The target is a metal-sensitive transcriptional regulator from Gammaproteobacteria.

Target sequence: MALRLKRAEGQIRGVLRMMENGDSCNDIAQQLAAARNALDRAFFEMMACRIESEIMTTPSDLEKHERVSEILKVLSKYA

Starting nanobody, numbered sequentially along the chain: QVQLVETGGGLVQAGGSLRLSCAASGNIPSDAIYGWFRQAPGKQRELVAAIVSESTTNYADSVKGRFTISRDNTKGSVYLQMNSLKPEDTAVYYCAAFGLTDNGRIGAYWGRGTQVTVSS

Backbone model:
Amino acid sequence: MALRLKRAEGQIRGVLRMMENGDSCNDIAQQLAAARNALDRAFFEMMACRIESEIMTTPSDLEKHERVSEILKVLSKYA
Amino acid sequence: QVQLVETGGGLVQAGGSLRLSCAASGNIPSDAIYGWFRQAPGKQRELVAAIVSESTTNYADSVKGRFTISRDNTKGSVYLQMNSLKPEDTAVYYCAAFGLTDNGRIGAYWGRGTQVTVSS
């Protein structure tokens, strides 16, 4: 989690340096896409962590299932 | 591009068993989340079972103890073992995978569905 966010932070800083250096829009876009991918990965890992936490810690089986269903709906819509 | 295909549906007598399989046509990461969903006529699609990573699972109360979700990461397959089937289990069953696409965006992949009909 934190390592993926640190990677994204470094990639965003890299984009800013490329903009200051006047690098091509295509090169900047490639680095920006890498940062976006790192953030997407972090978000997916957070949602998977939420599902596991609900399964392990929520005492009601009905409430567990409802919360897992809601998280999966978010993952569907985020796409 | 990932495509999911469900097999194993059909007509079965109450009390019987079926095993649904879901095969991916591409590589799905081992950390993908899988779910089996079902939609009966006139009803909304509902989550039946989910599997997170390799061992963490969740089931709807109506199927708990009768259905088992499992995955085989070496084959890229997901299964739903359905035992002690009841007429109320009659529905179209869909496999879904939630994870990253090959371009790094979060995506959901859905199968076309397979019909399960349980006669009394």

All structures and effects described here are computed rather than measured.

The first mutant is I106→L, in the binder's CDR3, where isoleucine rests against the target's D40, F43, F44 and Y78. Predicted affinity increases, and this becomes the incumbent. Leucine keeps the first three neighbors, trades Y78 for L75 and A79, and adds a backbone hydrogen bond to D40. Moving the branch one carbon outward probably lets it settle better into this largely hydrophobic patch.

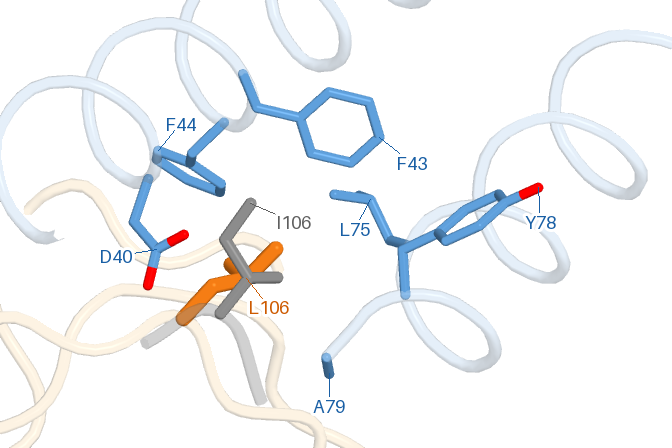
I106→L beside target D40, F43, F44, L75, Y78 and A79, with the old side chain gray, the new one orange and the target's residues blue. Only one of the repeated predictions is pictured each time, with dashes for its possible hydrogen bonds; some don't hold up in repeat predictions, and the text doesn't count them.

In CDR1, D31→Y replaces an aspartate that forms a salt bridge with the target's R41. The mutant comes out behind in the prediction. Tyrosine lies against R41 and F44, while the binder's L106 loses touch with target L75. The ring's contacts apparently do not repay the loss of the charge pair, so D31 stays.

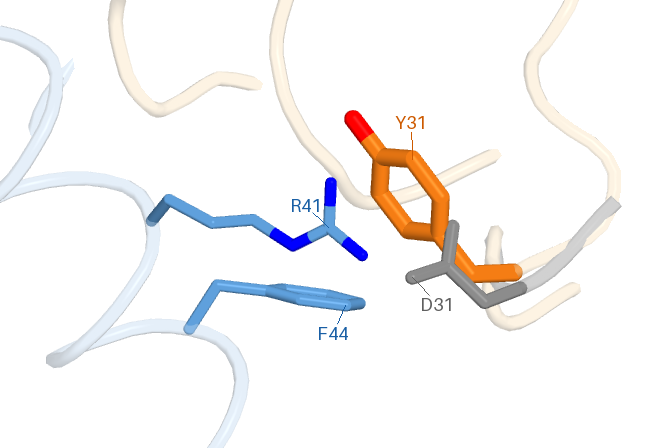
D31→Y with target R41 and F44.

L106→W changes the leucine that touches target D40, F43, F44, L75 and A79. Computed binding goes down sharply. Tryptophan reaches all of these and Y78 too, but the backbone hydrogen bond to D40 disappears, as does the contact between the binder's L100 and D40. The indole is probably too bulky for the loop to sit as it did.

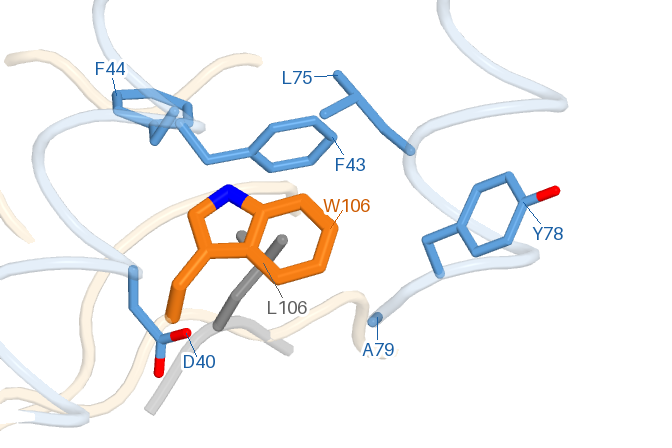
L106→W among target D40, F43, F44, L75, Y78 and A79.

P29→S alters a CDR1 proline with no consistent target contact. It is expected to enhance affinity, and the incumbent now carries I106→L + P29→S. Serine only grazes the target's R41, and the binder's L106 slips away from L75, so the contacts do not explain the gain. Removing proline's backbone restraint may help the loop.

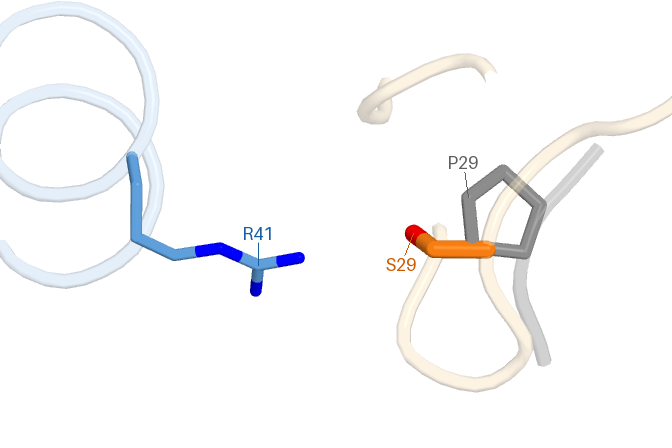
P29→S near target R41.

Back in CDR3, L100→F replaces a leucine lying against the target's D40 and R41. Predicted affinity is essentially unchanged, and the incumbent stands. Phenylalanine keeps both contacts and adds F44, while the binder's W110 gains a hydrogen bond to target S76. There seems to be room for a ring here, but little reward for one.

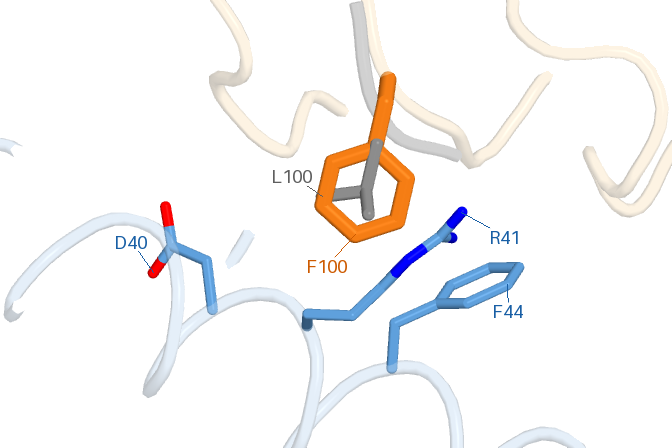
L100→F with target D40, R41 and F44.

L100→R + G107→I changes that same leucine beside target D40 and R41, along with a CDR3 glycine that just brushes A79. The pair is expected to reduce affinity. Isoleucine makes no more of A79 than glycine did. Arginine leaves D40, touches F44 and puts its positive charge beside the target's R41, which loses its salt bridge to binder D31 as that aspartate picks up F44. Repulsion is a plausible cause, though restricting the backbone at 107 could also contribute.

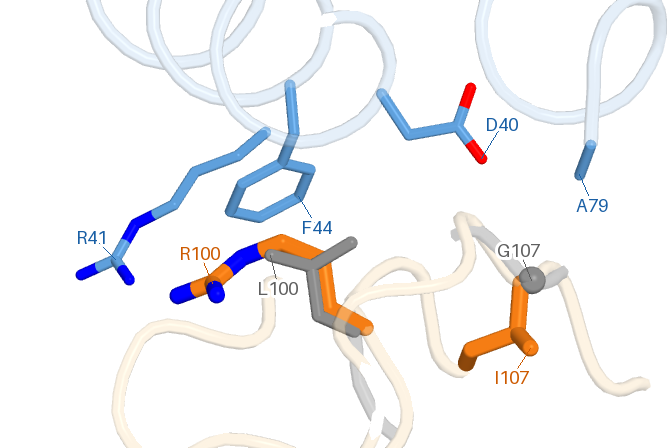
L100→R + G107→I with target D40, R41, F44 and A79.

F98→V + R105→S replaces two large CDR3 side chains. F98 covers the target's L72, L75 and S76, while R105 forms a salt bridge with D40 and lies along R36 despite their like charges. This mutant falls far behind in the prediction. Valine no longer reaches L72, and serine merely skims N37 and D40. Hydrophobic cover and a charge pair go together, so the cost cannot be assigned to either.

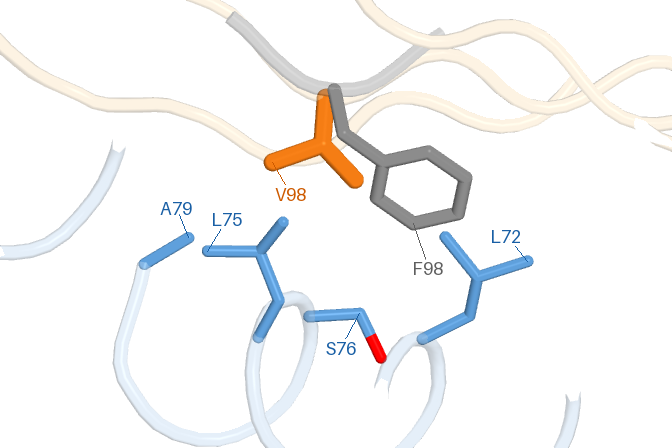
F98→V with target L72, L75, S76 and A79.

With L100→P, the leucine against target D40 and R41 becomes a proline. Computed binding goes down. Proline touches R41 and F44 but gives up D40, and its ring constrains the CDR3 backbone, either of which could account for the decline.

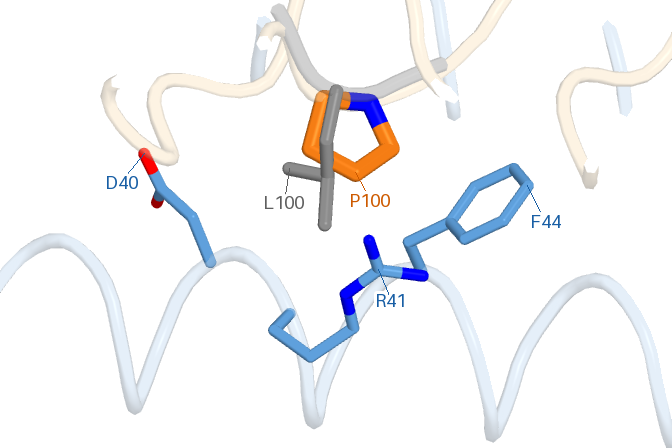
L100→P with target D40, R41 and F44.

A50→V + L100→F combines a mutation in CDR2, where alanine is only just within reach of target V68 and L72, with another at the leucine beside D40 and R41. The prediction puts it about level with the incumbent, which is retained. Valine makes proper contact with L72, but the binder's N58 loses V68, and phenylalanine again adds F44. Since L100→F was neutral alone, the valine seems to offer little net benefit.

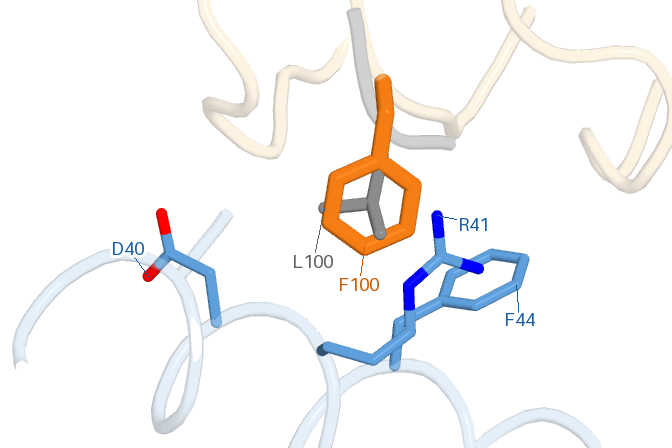
L100→F, from the double mutant, with target D40, R41 and F44.

F98→Y adds a hydroxyl to the ring that covers target L72, L75 and S76. Predicted affinity hardly moves, and phenylalanine stays. Tyrosine holds both leucines and lets go of S76, suggesting that the ring's contact with the leucines is what counts.

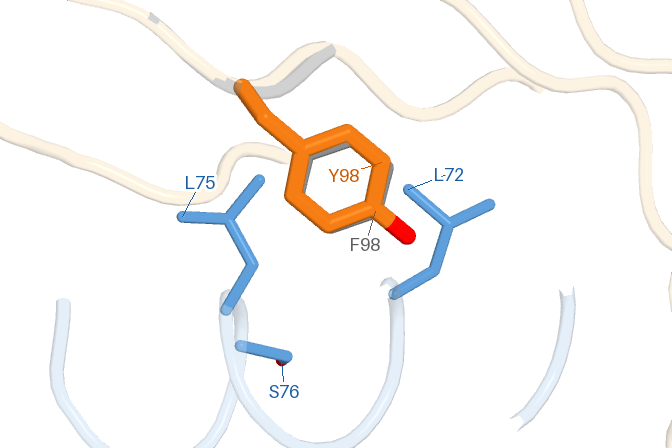
F98→Y with target L72, L75 and S76.

L106→R + A108→M makes two changes in CDR3. L106 sits against target D40, F43, F44 and A79, with its backbone hydrogen bond to D40, and A108 touches S76. Predicted affinity decreases steeply. The binder can no longer be placed reliably on the target, so there are no new contacts to interpret. A charge among the phenylalanines would probably be costly, but methionine might also crowd S76.

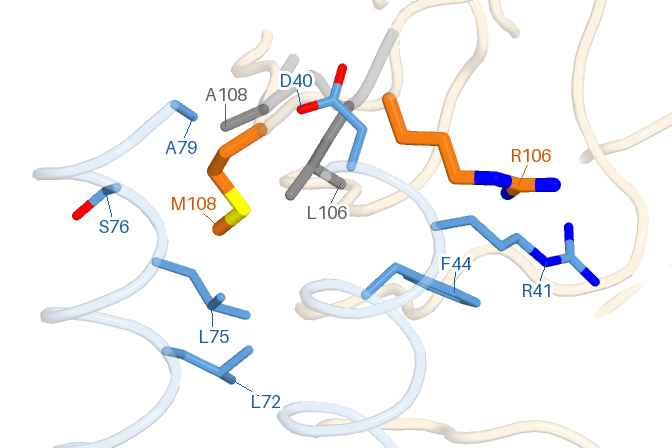
L106→R + A108→M with target D40, F44, L75, S76 and A79.

In CDR2, Y59→Q replaces a tyrosine that meets the target's H65 through a backbone hydrogen bond. Computed binding stays about the same, and the mutation is not kept. Glutamine retains only a glancing contact with H65. That bond may matter little while the binder's L47, N58 and A60 also engage the histidine.

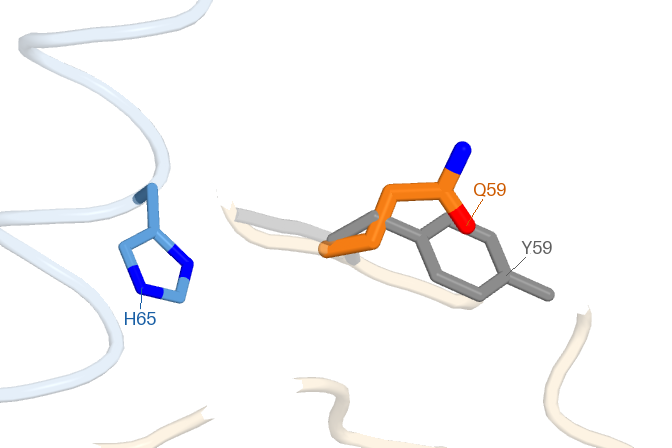
Y59→Q beside target H65.

L100→Q puts a polar side chain in place of the leucine against target D40 and R41. It comes out behind in the prediction. Glutamine keeps both contacts and forms hydrogen bonds to R41 and the backbone of N37, but the salt bridge from binder R105 to D40 is lost. The new bonds probably cannot offset that loss and the cost of taking an amide out of water.

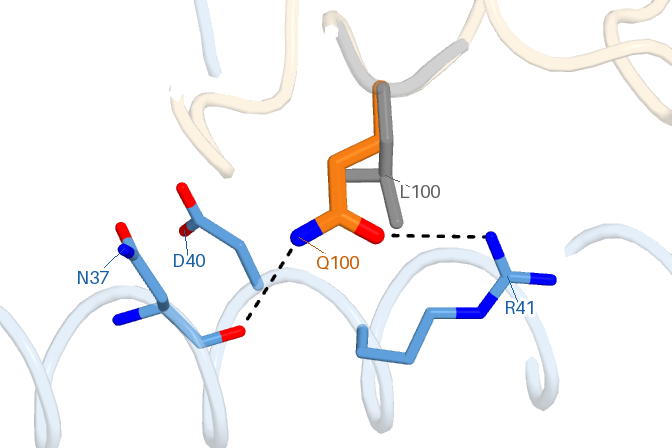
L100→Q with target N37, D40 and R41.

G104→W replaces a CDR3 glycine that lightly touches target N37 and D40. The mutation is expected to reduce affinity. Tryptophan leans on N37 and the binder's L106 regains L75, but binder N103 loses its backbone hydrogen bond to N37. The loop may need glycine's small size or flexibility to make that bond.

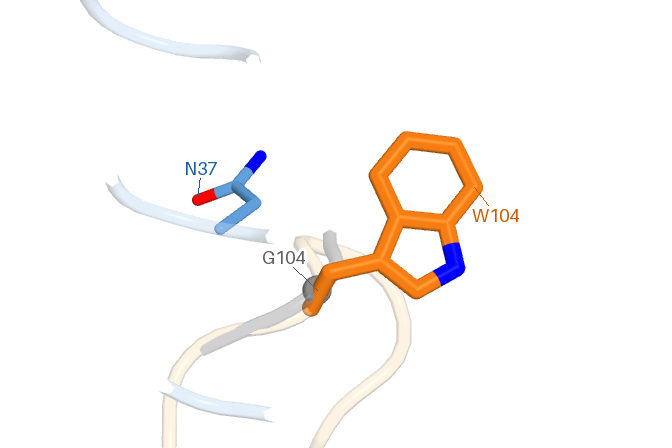
G104→W beside target N37.

I33→F + L106→G enlarges a CDR1 residue that touches target F44 and A48, and removes the CDR3 side chain lying against D40, F43, F44 and A79. Computed binding drops a long way. F33 extends to the target's I51, L72 and L75, while G106 keeps only the backbone hydrogen bond to D40. Binder F37 and T56 pick up target L72 and E52, but binder D31 loses its salt bridge and F98 loses S76. Vacating the leucine's patch is a likely cause, although the larger residue at 33 may also disturb the fit.

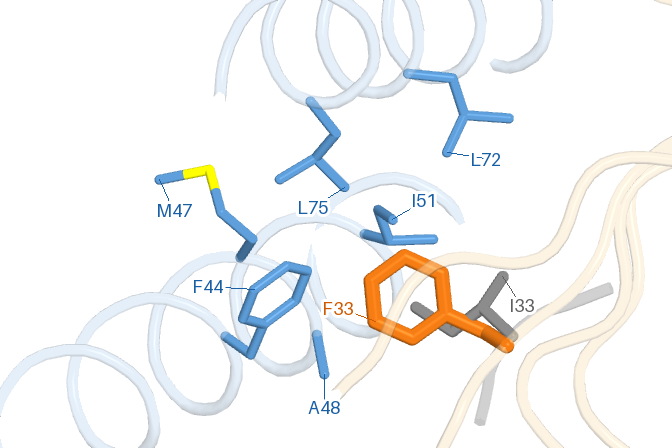
I33→F with target F44, M47, A48, I51, L72 and L75.

Y59→F removes the hydroxyl from the tyrosine that has a backbone hydrogen bond to target H65. The prediction shows no real difference, and the incumbent holds. The bond survives, and the binder's T56 gains contact with E52. Taken with the glutamine result, this suggests the side chain at 59 contributes little.

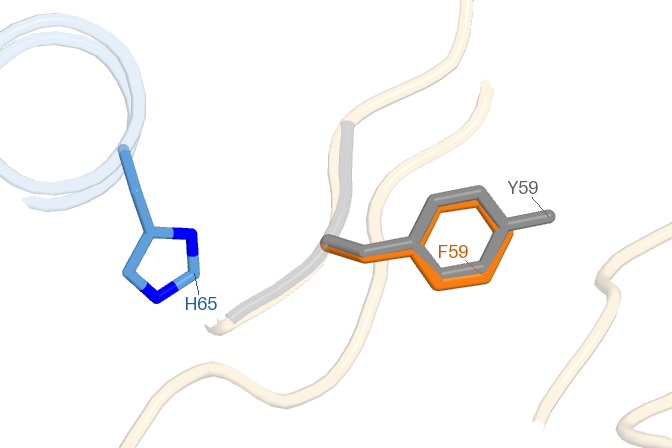
Y59→F beside target H65.

V52→L + L100→I changes a CDR2 valine touching target I51 and E52, and the CDR3 leucine beside D40 and R41. Predicted affinity increases, making this the incumbent. L52 keeps the same partners, and I100 adds F44 without giving up D40 or R41. The binder's L106 regains L75, and its framework D61 now touches the target's D61 and L62. A closer hydrophobic fit is plausible, but neither mutation was tested alone, and other residues at 100 reached F44 without any gain.

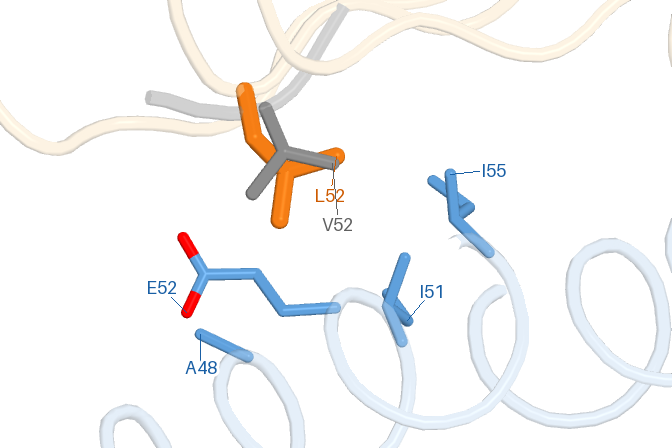
V52→L with target A48, I51, E52 and I55.

That mutant is the best of the run. It carries P29→S + V52→L + L100→I + I106→L and comes out far ahead of the starting nanobody in the prediction, with a confidently modelled interface.

Final sequence: QVQLVETGGGLVQAGGSLRLSCAASGNISSDAIYGWFRQAPGKQRELVAAILSESTTNYADSVKGRFTISRDNTKGSVYLQMNSLKPEDTAVYYCAAFGITDNGRLGAYWGRGTQVTVSS

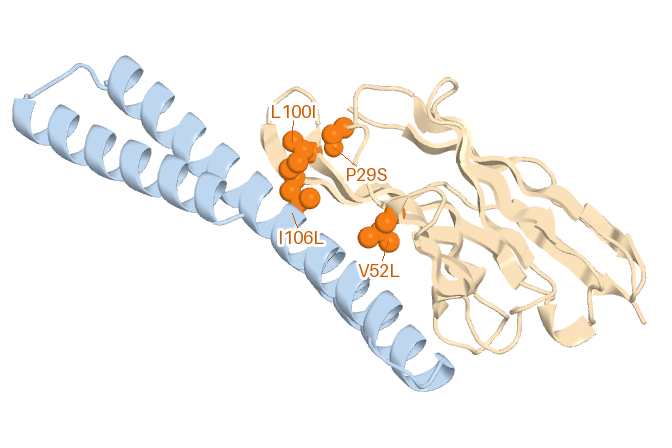
The final complex, with the target pale blue, the binder pale orange and the side chains that differ from the start as orange spheres.

On this target's helical surface, the predictions favor hydrophobic side chains of the right size, bordered by charge pairs. Binder position 106 does best with leucine against the target's F43, F44, L75 and A79, and with a backbone hydrogen bond to D40. Position 100 suits a nonpolar residue that stays in touch with both D40 and R41: leucine, phenylalanine or, in the best design, isoleucine. Either aromatic tried at 98 covers target L72 and L75, while aliphatic residues at 33 and 52 meet F44 and A48, and I51 and E52, respectively.

Around these, the favored designs keep salt bridges from binder D31 to target R41 and from binder R105 to target D40, along with glycine at 104 and serine rather than proline at 29. Binder L47, N58 and A60 surround the target's H65, and binder K64 pairs with target D61, though none of these was varied. Position 59 is tolerant.

The predictions argue against tryptophan at 104 or 106, proline or glutamine at 100, and trading the charge at 31 for a ring. Arginine at 100 or 106, glycine at 106 and smaller residues at 98 and 105 are also disfavored, on the weaker evidence of double mutants. Extra contacts tend not to help computed binding when they come at the expense of an existing salt bridge or backbone hydrogen bond.